# Antibody Fv against a Gemella PTS EIIA type-2 domain protein

## Starting design

The target was a PTS EIIA type-2 domain-containing protein from Gemella; such domains belong to the bacterial phosphotransferase system, which takes up sugars. The binder was an antibody Fv, numbered sequentially along each chain. Structures and binding outcomes alike were computed by a prediction model, not measured.

Target: MAMKFRVFNNEKKVRLEDIYIDVARYLESNSWIFSKQIFLKDLETREELGCIKVDENFYLPHLVNNNIKENIVVRVDDFEDDVLFILIKENDKEAENKARNIVRNLLIENKRNIILKSNKKKFEEISKYV

Starting design: VH: QVQLQQSGPELVRPGASVKMSCKASGYTLTGGDMHWVKQRPGQALEWIGMISPVEGTTTLNQKFRGKATLNVDKSSNTAYMQLSSLTSEDSAVYYCARILFDRIYWGQGTTLTVSS VL: DIQMTQSPASLSASVGETVTITCRASENIKKGLTWYQQKQGKSPQLLVYNAKSLAEGVPSRFSGSGSGTQFSLKINSLQPEDFGGYFCQHPHRRSWTFGGGTKLEVK

Folding the sequences together gives this model.
């Protein structure tokens, strides 16, 4: 199964929590998750295990569970900080390996900038470049 | 490769202080909570506390309040722990551990021996 | 604070046997349970995270199961290198809690 890469343009929200709500609605409206309410609760649960802020201006929320219908990476544009969602179906080992490769690329500055700073078209085709 | 390299073994006298380090390498991100753990010979692991470099917060296990002090230098991606008023009960291996993404990475440990 | 009760404290088994180690949490921790192997004098080595997910490079003879308050680590067909220490952990960011450990010894 292919992993989707999508840009979500922030609609003038200034709080990360409001972006979570908008992204949850976006994912549900495209049938990429089963429930936006479960998605938001899963994000709260994830944060109890460890900080998702991986750098001063970079958030990397990650979920692997059965509420995820499509393996997808969502980059939020038009927000003051970088936000990258990595969403993997439960028990999809190929997608988990691809997610590990994405994280490895985020550790390398020039590859991180390709992922976080590329234009929408390039990001949505990122598998060709990374 | 993500690696946590801890400072070398320490032999100190009772009543002294010691400062040990944990340097993260193989990546340039400065986030991720840094945890410290104590293990006496033949005993279970014991959580000392956590420091969050990007949030600027520290949480200590109540048992180690007044014993341990946690600091971080983001520019070198290095965490520090100071142990004060050392006694023989402080003789142990001390580990740093960092959560990056959903994985926990461990340092190799620093052996502290407190001997009169 | 959450308490982790691990059993058994020690276990003797032969190469080729299947063994199971358990951890019980004092309250619902959902899937927040991590398993480690620790050889004497070495740092912990990650085996399982999120209760059931094998870490990279861990042999498939290891499996984690459970959710909520009851968790198990199963080792099928023990190999000589599997003997050593094992422990569970709940890694809540403001309080890490460890099981008491299990020594797995060759019979």
């Amino acid at each position: 199964m292919a992993m989707k890469f999508r840009v979500f343009n922030n609609e003038k929200k200034v709080r990360l929590e409001d972006i979570y709500i908008d992204v949850a609605r976006y994912l549900e409206s495209n049938s990429w998750i089963f429930s936006k309410q479960i998605f938001l609760k899963d994000l709260e649960t994830r944060e109890e295990l460890g900080c998702i802020k991986v750098d001063e201006n970079f958030y990397l929320p990650h979920l692997v569970n059965n509420n995820i219908k499509e393996n997808i990476v969502v980059r939020v544009d038009d927000f003051e900080d970088d936000v990258l969602f990595i969403l993997i179906k439960e028990n999809d080992k190929e997608a988990e390996n691809k997610a590990r490769n994405i994280v490895r690329n985020l550790l390398i500055e020039n590859k991180r900038n390709i992922i976080l700073k590329s234009n929408k078209k390039k990001f949505e085709e990122i598998s060709k470049y990374v | 490769q993500v690696q946590l390299q801890q400072s070398g073994p320490e032999l100190v006298r009772p009543g002294a202080s010691v400062k040990m380090s944990c340097k993260a390498s193989g990546y340039t991100l400065t986030g991720g909570d840094m945890h410290w753990v104590k293990q006496r010979p033949g005993q279970a692991l014991e959580w000392i506390g956590m420091i969050s470099p990007v949030e600027g917060t520290t949480t200590l296990n109540q048992k180690f309040r007044g014993k341990a002090t946690l600091n971080v230098d983001k520019s070198s991606n290095t965490a520090y722990m100071q142990l004060s008023s050392l006694t023989s009960e402080d003789s142990a291996v001390y580990y740093c551990a960092r959560i990056l993404f959903d994985r926990i990475y461990w340092g190799q440990g620093t052996t502290l021996t407190v001997s009169s | 604070d959450i308490q982790m009760t691990q059993s058994p404290a020690s276990l003797s088994a032969s190469v080729g046997e299947t063994v199971t180690i358990t951890c019980r949490a004092s309250e619902n921790i959902k899937k927040g349970l991590t398993w480690y192997q620790q050889k004497q004098g070495k740092s912990p080595q990650l085996l399982v995270y999120n209760a059931k997910s094998l870490a990279e490079g861990v042999p498939s003879r290891f499996s984690g199961s459970g959710s909520g308050t009851q968790f198990s680590l199963k080792i099928n067909s023990l190999q000589p290198e599997d003997f050593g220490g094992y422990f569970c952990q709940h890694p809540h960011r403001r309080s890490w809690t460890f099981g008491g450990g299990t020594k797995l010894e060759v019979k």

In the modelled complex, heavy L29 in CDR-H1 lay against the target's V54, D55, L107 and R112. Heavy F101 in CDR-H3 sat among the target's L60, H62, I86 and V103, while its neighbor D102 formed a salt bridge with R46. On the light chain, Y49 hydrogen-bonded to R100, K31 formed a salt bridge with E90, and R93 paired backbone to backbone with E48.

Each design below added edits to the baseline, the best design so far by prediction. Edits joined the baseline only if predicted binding improved.

## Heavy D33T with light Y49K

Heavy D33, in CDR-H1, only grazed the target's G50 and C51. Light Y49, a framework residue, hydrogen-bonded to the target's R100. Carrying both edits, the modelled binder was, relative to the baseline, severely impaired in binding. Neither new side chain kept a steady contact, and heavy G31 lost its backbone pairing with the target's V54. Lysine probably suited this spot poorly because it brought positive charge towards R100.

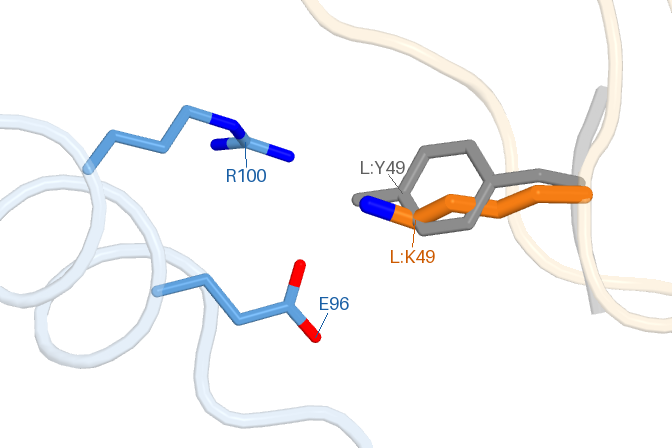
Close-up of light Y49K, with the old side chain in gray, the new one in orange and the target's E96 and R100 in blue. Here and below, any dashes link polar atoms that lie close in one sampled model; the text follows the consensus of the predictions, so the two can differ.

## Light H92R with light R93I

Both residues sit in CDR-L3. H92 lay against the target's E48; R93 paired with E48 through its backbone and covered G50 and C51. Predicted binding affinity following these edits turned out far lower. R92 merely brushed E48, without a salt bridge. I93 kept the backbone pairing and touched E47, E48 and G50, but heavy-chain contacts with D55, C51 and R112 disappeared. That loss may have contributed, though the contacts do not settle the cause.

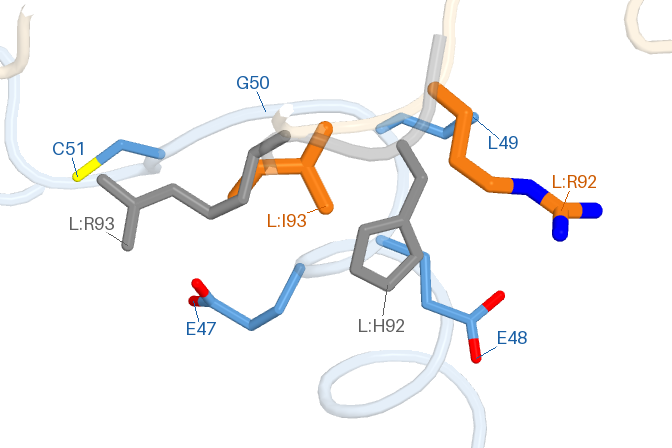
Close-up of light H92R and R93I beside the target's E47, E48, L49, G50 and C51.

## Heavy D33G with light P91S

Heavy D33 again started from its light touch on G50 and C51. Light P91, in CDR-L3, skimmed the target's L49. On this prediction, the paired edits would make binding much weaker. The model did not settle on a reliable placement for this design, so its contacts cannot explain the result. Serine's polarity may have been a poor match for L49.

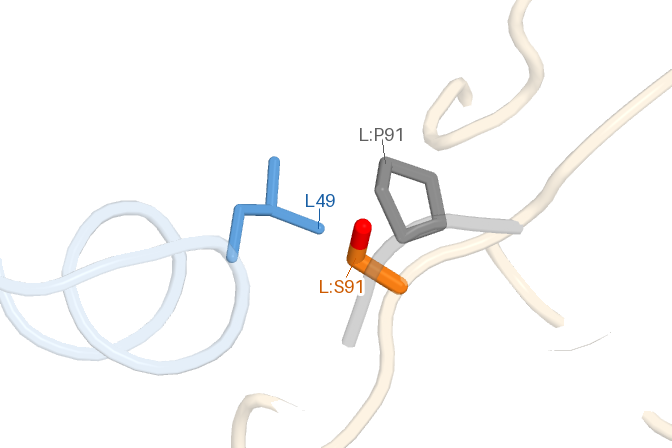
Close-up of light P91S, laid onto the earlier design's pose, beside the target's L49.

## Heavy L29F with heavy I99L

Heavy L29, in CDR-H1, lay against the target's V54, D55, L107 and R112. Heavy I99, in CDR-H3, only just met L49. Following these edits, the target was predicted to be bound better than by the baseline, and both were carried forward. F29 reached V54, F58, L60, L106, L107 and R112, while L99 settled against L49. The larger aromatic ring probably filled more of the greasy surface, though the two edits were not separated. Heavy D102 lost its contacts with R46 and H62.

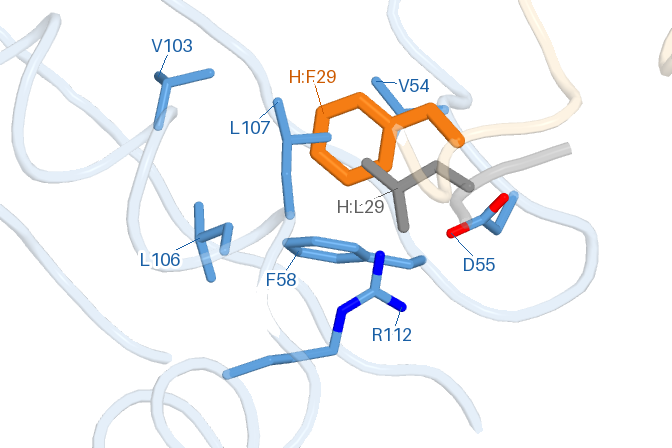
Close-up of heavy L29F beside the target's V54, D55, F58, V103, L106, L107 and R112.

## Heavy D33Y with light S53R

In the new baseline, the heavy D33 side chain hydrogen-bonded to the backbone of the target's C51. Light S53, in CDR-L2, sat at the edge near K93. Modeling suggested that, upon these edits, the binder lost a great deal of affinity for the target. Y33 found no lasting contact. R53 gained salt bridges with E90 and E96, yet these evidently did not make up for the losses, which included heavy L99's contact with L49.

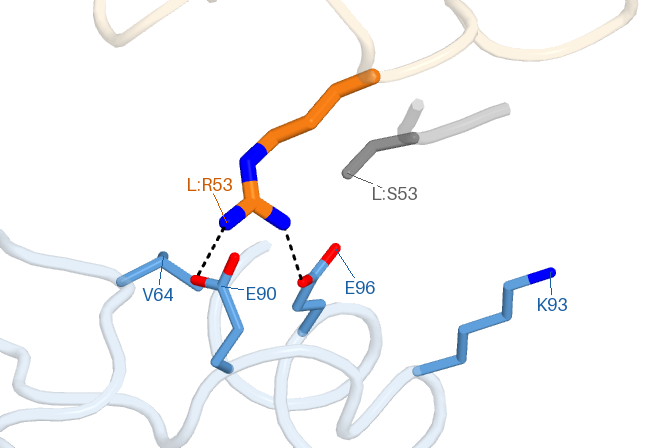
Close-up of light S53R beside the target's V64, E90, K93 and E96.

## Heavy G32P with light P91I

Heavy G32, in CDR-H1, had slight contact with the target's K53. Light P91 now rested against L49. Comment attached to the pair: on the model's evidence, it seemed to help binding, a plain gain, and both edits joined the baseline. P32 lay against the target's V54, and I91 stayed on L49. Two apolar side chains meeting apolar partners is a plausible reason, but neither edit can claim the credit alone. The D33 hydrogen bond to C51 was lost.

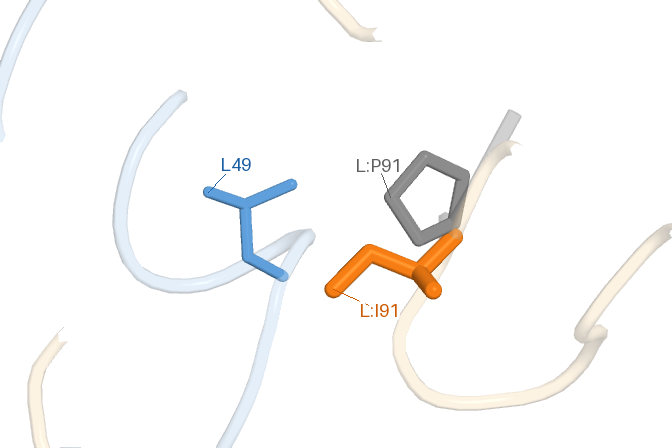
Close-up of light P91I beside the target's L49.

## Heavy L100P with heavy R103N

Both residues sit in CDR-H3. L100 brushed the target's L107, and R103 lay close to R100, a like charge. Carrying these edits, the binder was, in the prediction, impaired in binding relative to the baseline. P100 slightly touched the target's V54 instead, and N103 made only faint contact with R100. Removing the like charge did not rescue the design. Heavy L99 also lost L49, which may have mattered.

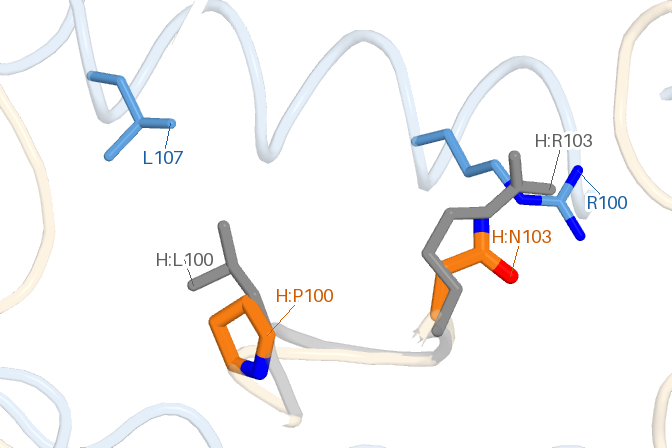
Close-up of heavy L100P and R103N beside the target's R100 and L107.

## Heavy F29I with heavy L99I

Heavy F29 covered the target's V54, F58, L60, V103, L106 and L107; heavy L99 rested on L49. Predicted affinity following the two edits turned out much lower. I29 kept only V54 and L107, and I99 hardly met L49. The smaller, non-aromatic side chain at 29 probably left much of the apolar patch uncovered.

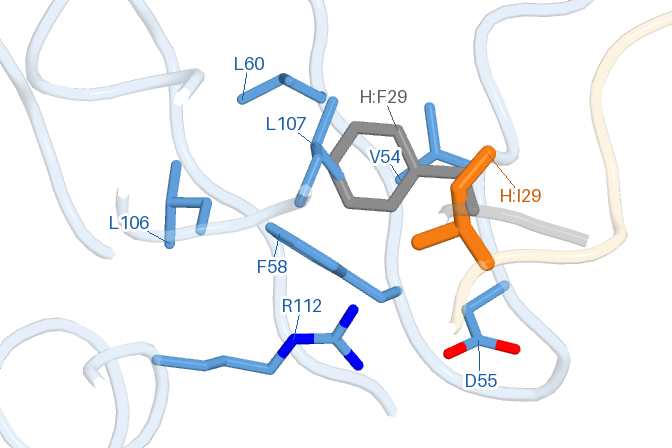
Close-up of heavy F29I beside the target's V54, D55, F58, L60, L106, L107 and R112.

## Heavy T30K with heavy P32N

These CDR-H1 neighbors faced the same target loop. T30 paired with V54 through its backbone and bonded to D55 through both backbone and side chain; P32 lay against V54. On this prediction, the edits would make binding weaker. K30 kept the backbone bonds but lost the side-chain one, and gained no salt bridge with D55. N32 barely met V54, perhaps because a polar side chain suits valine poorly.

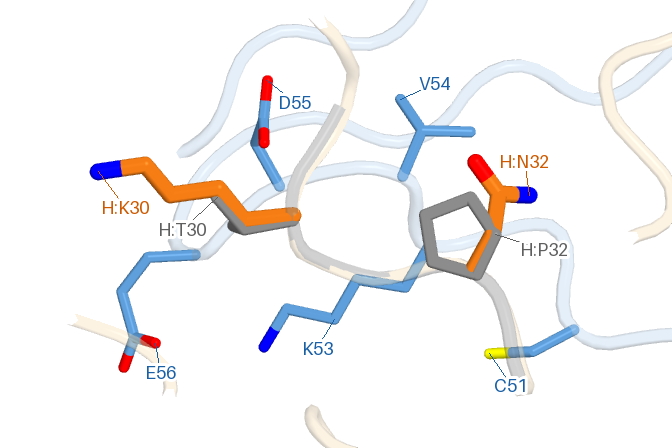
Close-up of heavy T30K and P32N beside the target's C51, K53, V54, D55 and E56.

## Heavy D33H with heavy D102Q

Heavy D33 grazed G50 and C51. In CDR-H3, heavy D102 now held a salt bridge with the target's R100. Following these edits, the target was predicted to be bound far worse than by the baseline. H33 gained contact with C51, but Q102 moved to V64. Glutamine is uncharged and cannot replace the salt bridge, a likely part of the loss.

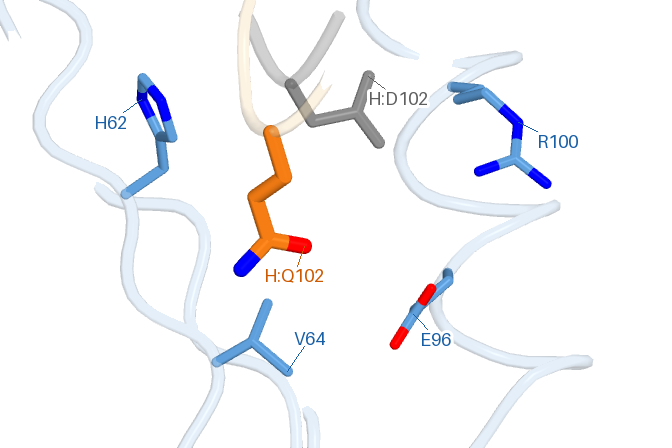
Close-up of heavy D102Q beside the target's H62, V64, E96 and R100.

## Heavy P32Y with light Y49K

Heavy P32 lay against the target's V54, and light Y49 hydrogen-bonded to both E96 and R100. Modeling suggested that, upon these edits, the binder lost much of its affinity for the target. Y32 still met V54, but heavy F29 lost L60 and L106. K49 gave up both hydrogen bonds and placed a positive charge near R100, probably an unfavorable exchange.

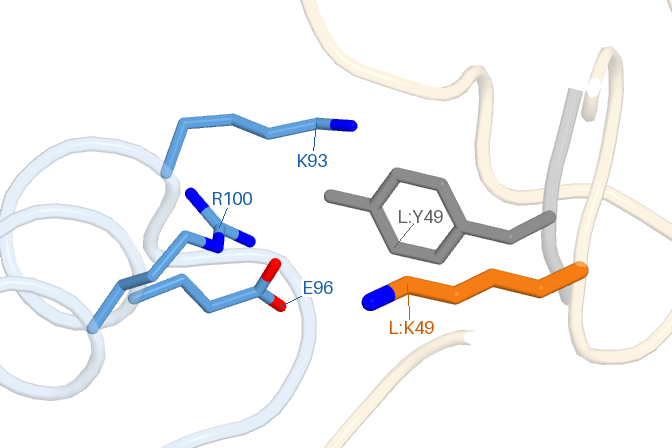
Close-up of light Y49K beside the target's K93, E96 and R100.

## Heavy Y27W with light I91E

Heavy Y27, in CDR-H1, lay against the target's L107, and light I91 against L49. Comment attached to the pair: by prediction, it seemed to hurt binding. W27 kept L107, and heavy T28 gained contacts with L106 and L107. E91, however, barely met L49, and heavy L99 lost it too. A charged side chain is probably a poor partner for leucine.

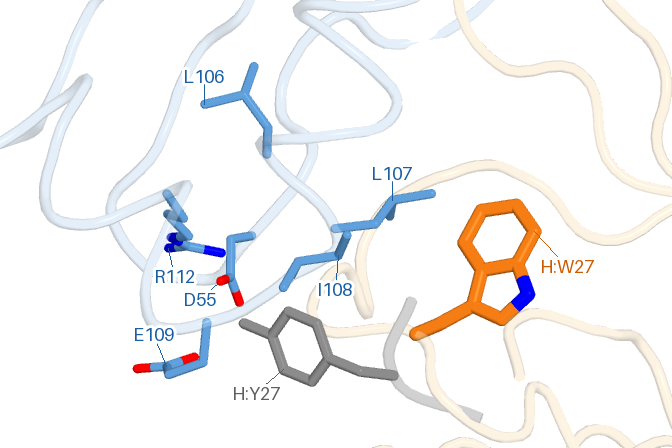
Close-up of heavy Y27W beside the target's D55, L106, L107, I108, E109 and R112.

## Heavy D33W with light L54Y

Heavy D33 had only its faint contact with G50 and C51. Light L54, in CDR-L2, hydrogen-bonded to K93 through its backbone. Carrying both edits, the modelled binder was impaired in binding relative to the baseline. W33 gained E48, L49 and G50, and Y54 kept the backbone bond. Light R93, though, lost its pairing with E48, so the large tryptophan may have disturbed the neighboring fit.

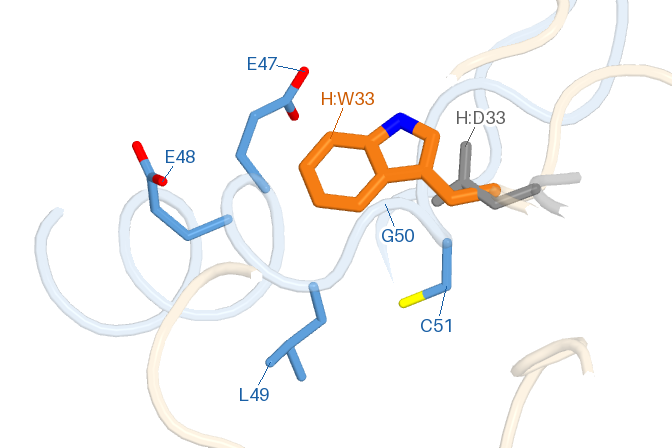
Close-up of heavy D33W beside the target's E47, E48, L49, G50 and C51.

## Heavy P32M with heavy D102N

Heavy P32 covered the target's V54, and heavy D102 held its salt bridge with R100. Predicted binding affinity following these edits turned out much lower. M32 still covered V54, but N102 only skimmed V64, E96 and R100. Losing the negative charge opposite R100 is the likelier reason, though the edits were not tested apart.

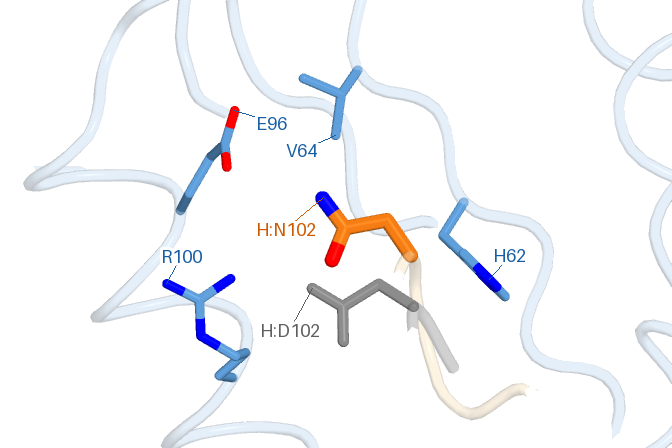
Close-up of heavy D102N beside the target's H62, V64, E96 and R100.

## Final design

The best design overall was the baseline carrying heavy L29F, G32P and I99L with light P91I. Its predicted binding was far better than that of the starting design.

Final design: VH: QVQLQQSGPELVRPGASVKMSCKASGYTFTGPDMHWVKQRPGQALEWIGMISPVEGTTTLNQKFRGKATLNVDKSSNTAYMQLSSLTSEDSAVYYCARLLFDRIYWGQGTTLTVSS VL: DIQMTQSPASLSASVGETVTITCRASENIKKGLTWYQQKQGKSPQLLVYNAKSLAEGVPSRFSGSGSGTQFSLKINSLQPEDFGGYFCQHIHRRSWTFGGGTKLEVK

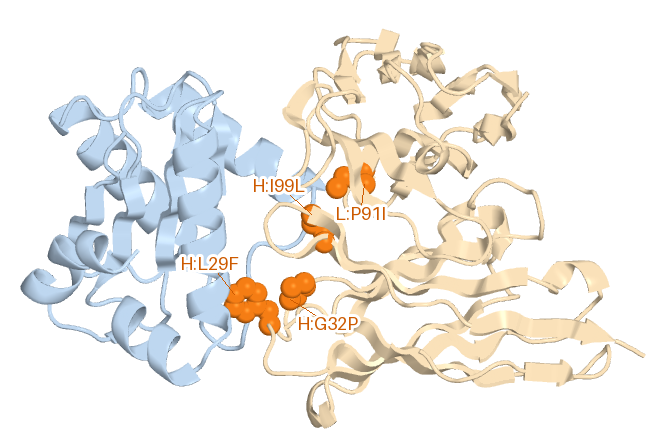
The whole final complex, with the target in pale blue, the binder in pale orange and the side chains that differ from the start as orange spheres.

## What this target wants from a binder

The predictions favor a large aromatic side chain at heavy 29, where phenylalanine covered the apolar patch around the target's V54, F58, L60, L106 and L107. Leucine and isoleucine there went with weaker predicted binding, always alongside a change at heavy 99. Leucine at 99 suited the target's L49.

Charge matters around the target's R100. Heavy D102 should stay acidic, since both uncharged amides went with large predicted losses, and light Y49 should not become lysine. Both lessons come from paired edits, but each recurred with a different partner.

At light 91, apolar isoleucine looks preferable to serine or glutamate against L49. Proline at heavy 32 is the safest choice: asparagine, tyrosine and methionine all came in weaker designs, even when contact with the target's V54 survived. Heavy T30 is also best kept.

Heavy D33 is best left alone. Threonine, glycine, tyrosine, histidine and tryptophan all appeared in designs predicted to bind worse, though always with a second edit, and the contacts do not explain why aspartate is preferred. More generally, new contacts, even salt bridges, did not guarantee stronger predicted binding when existing ones were disturbed.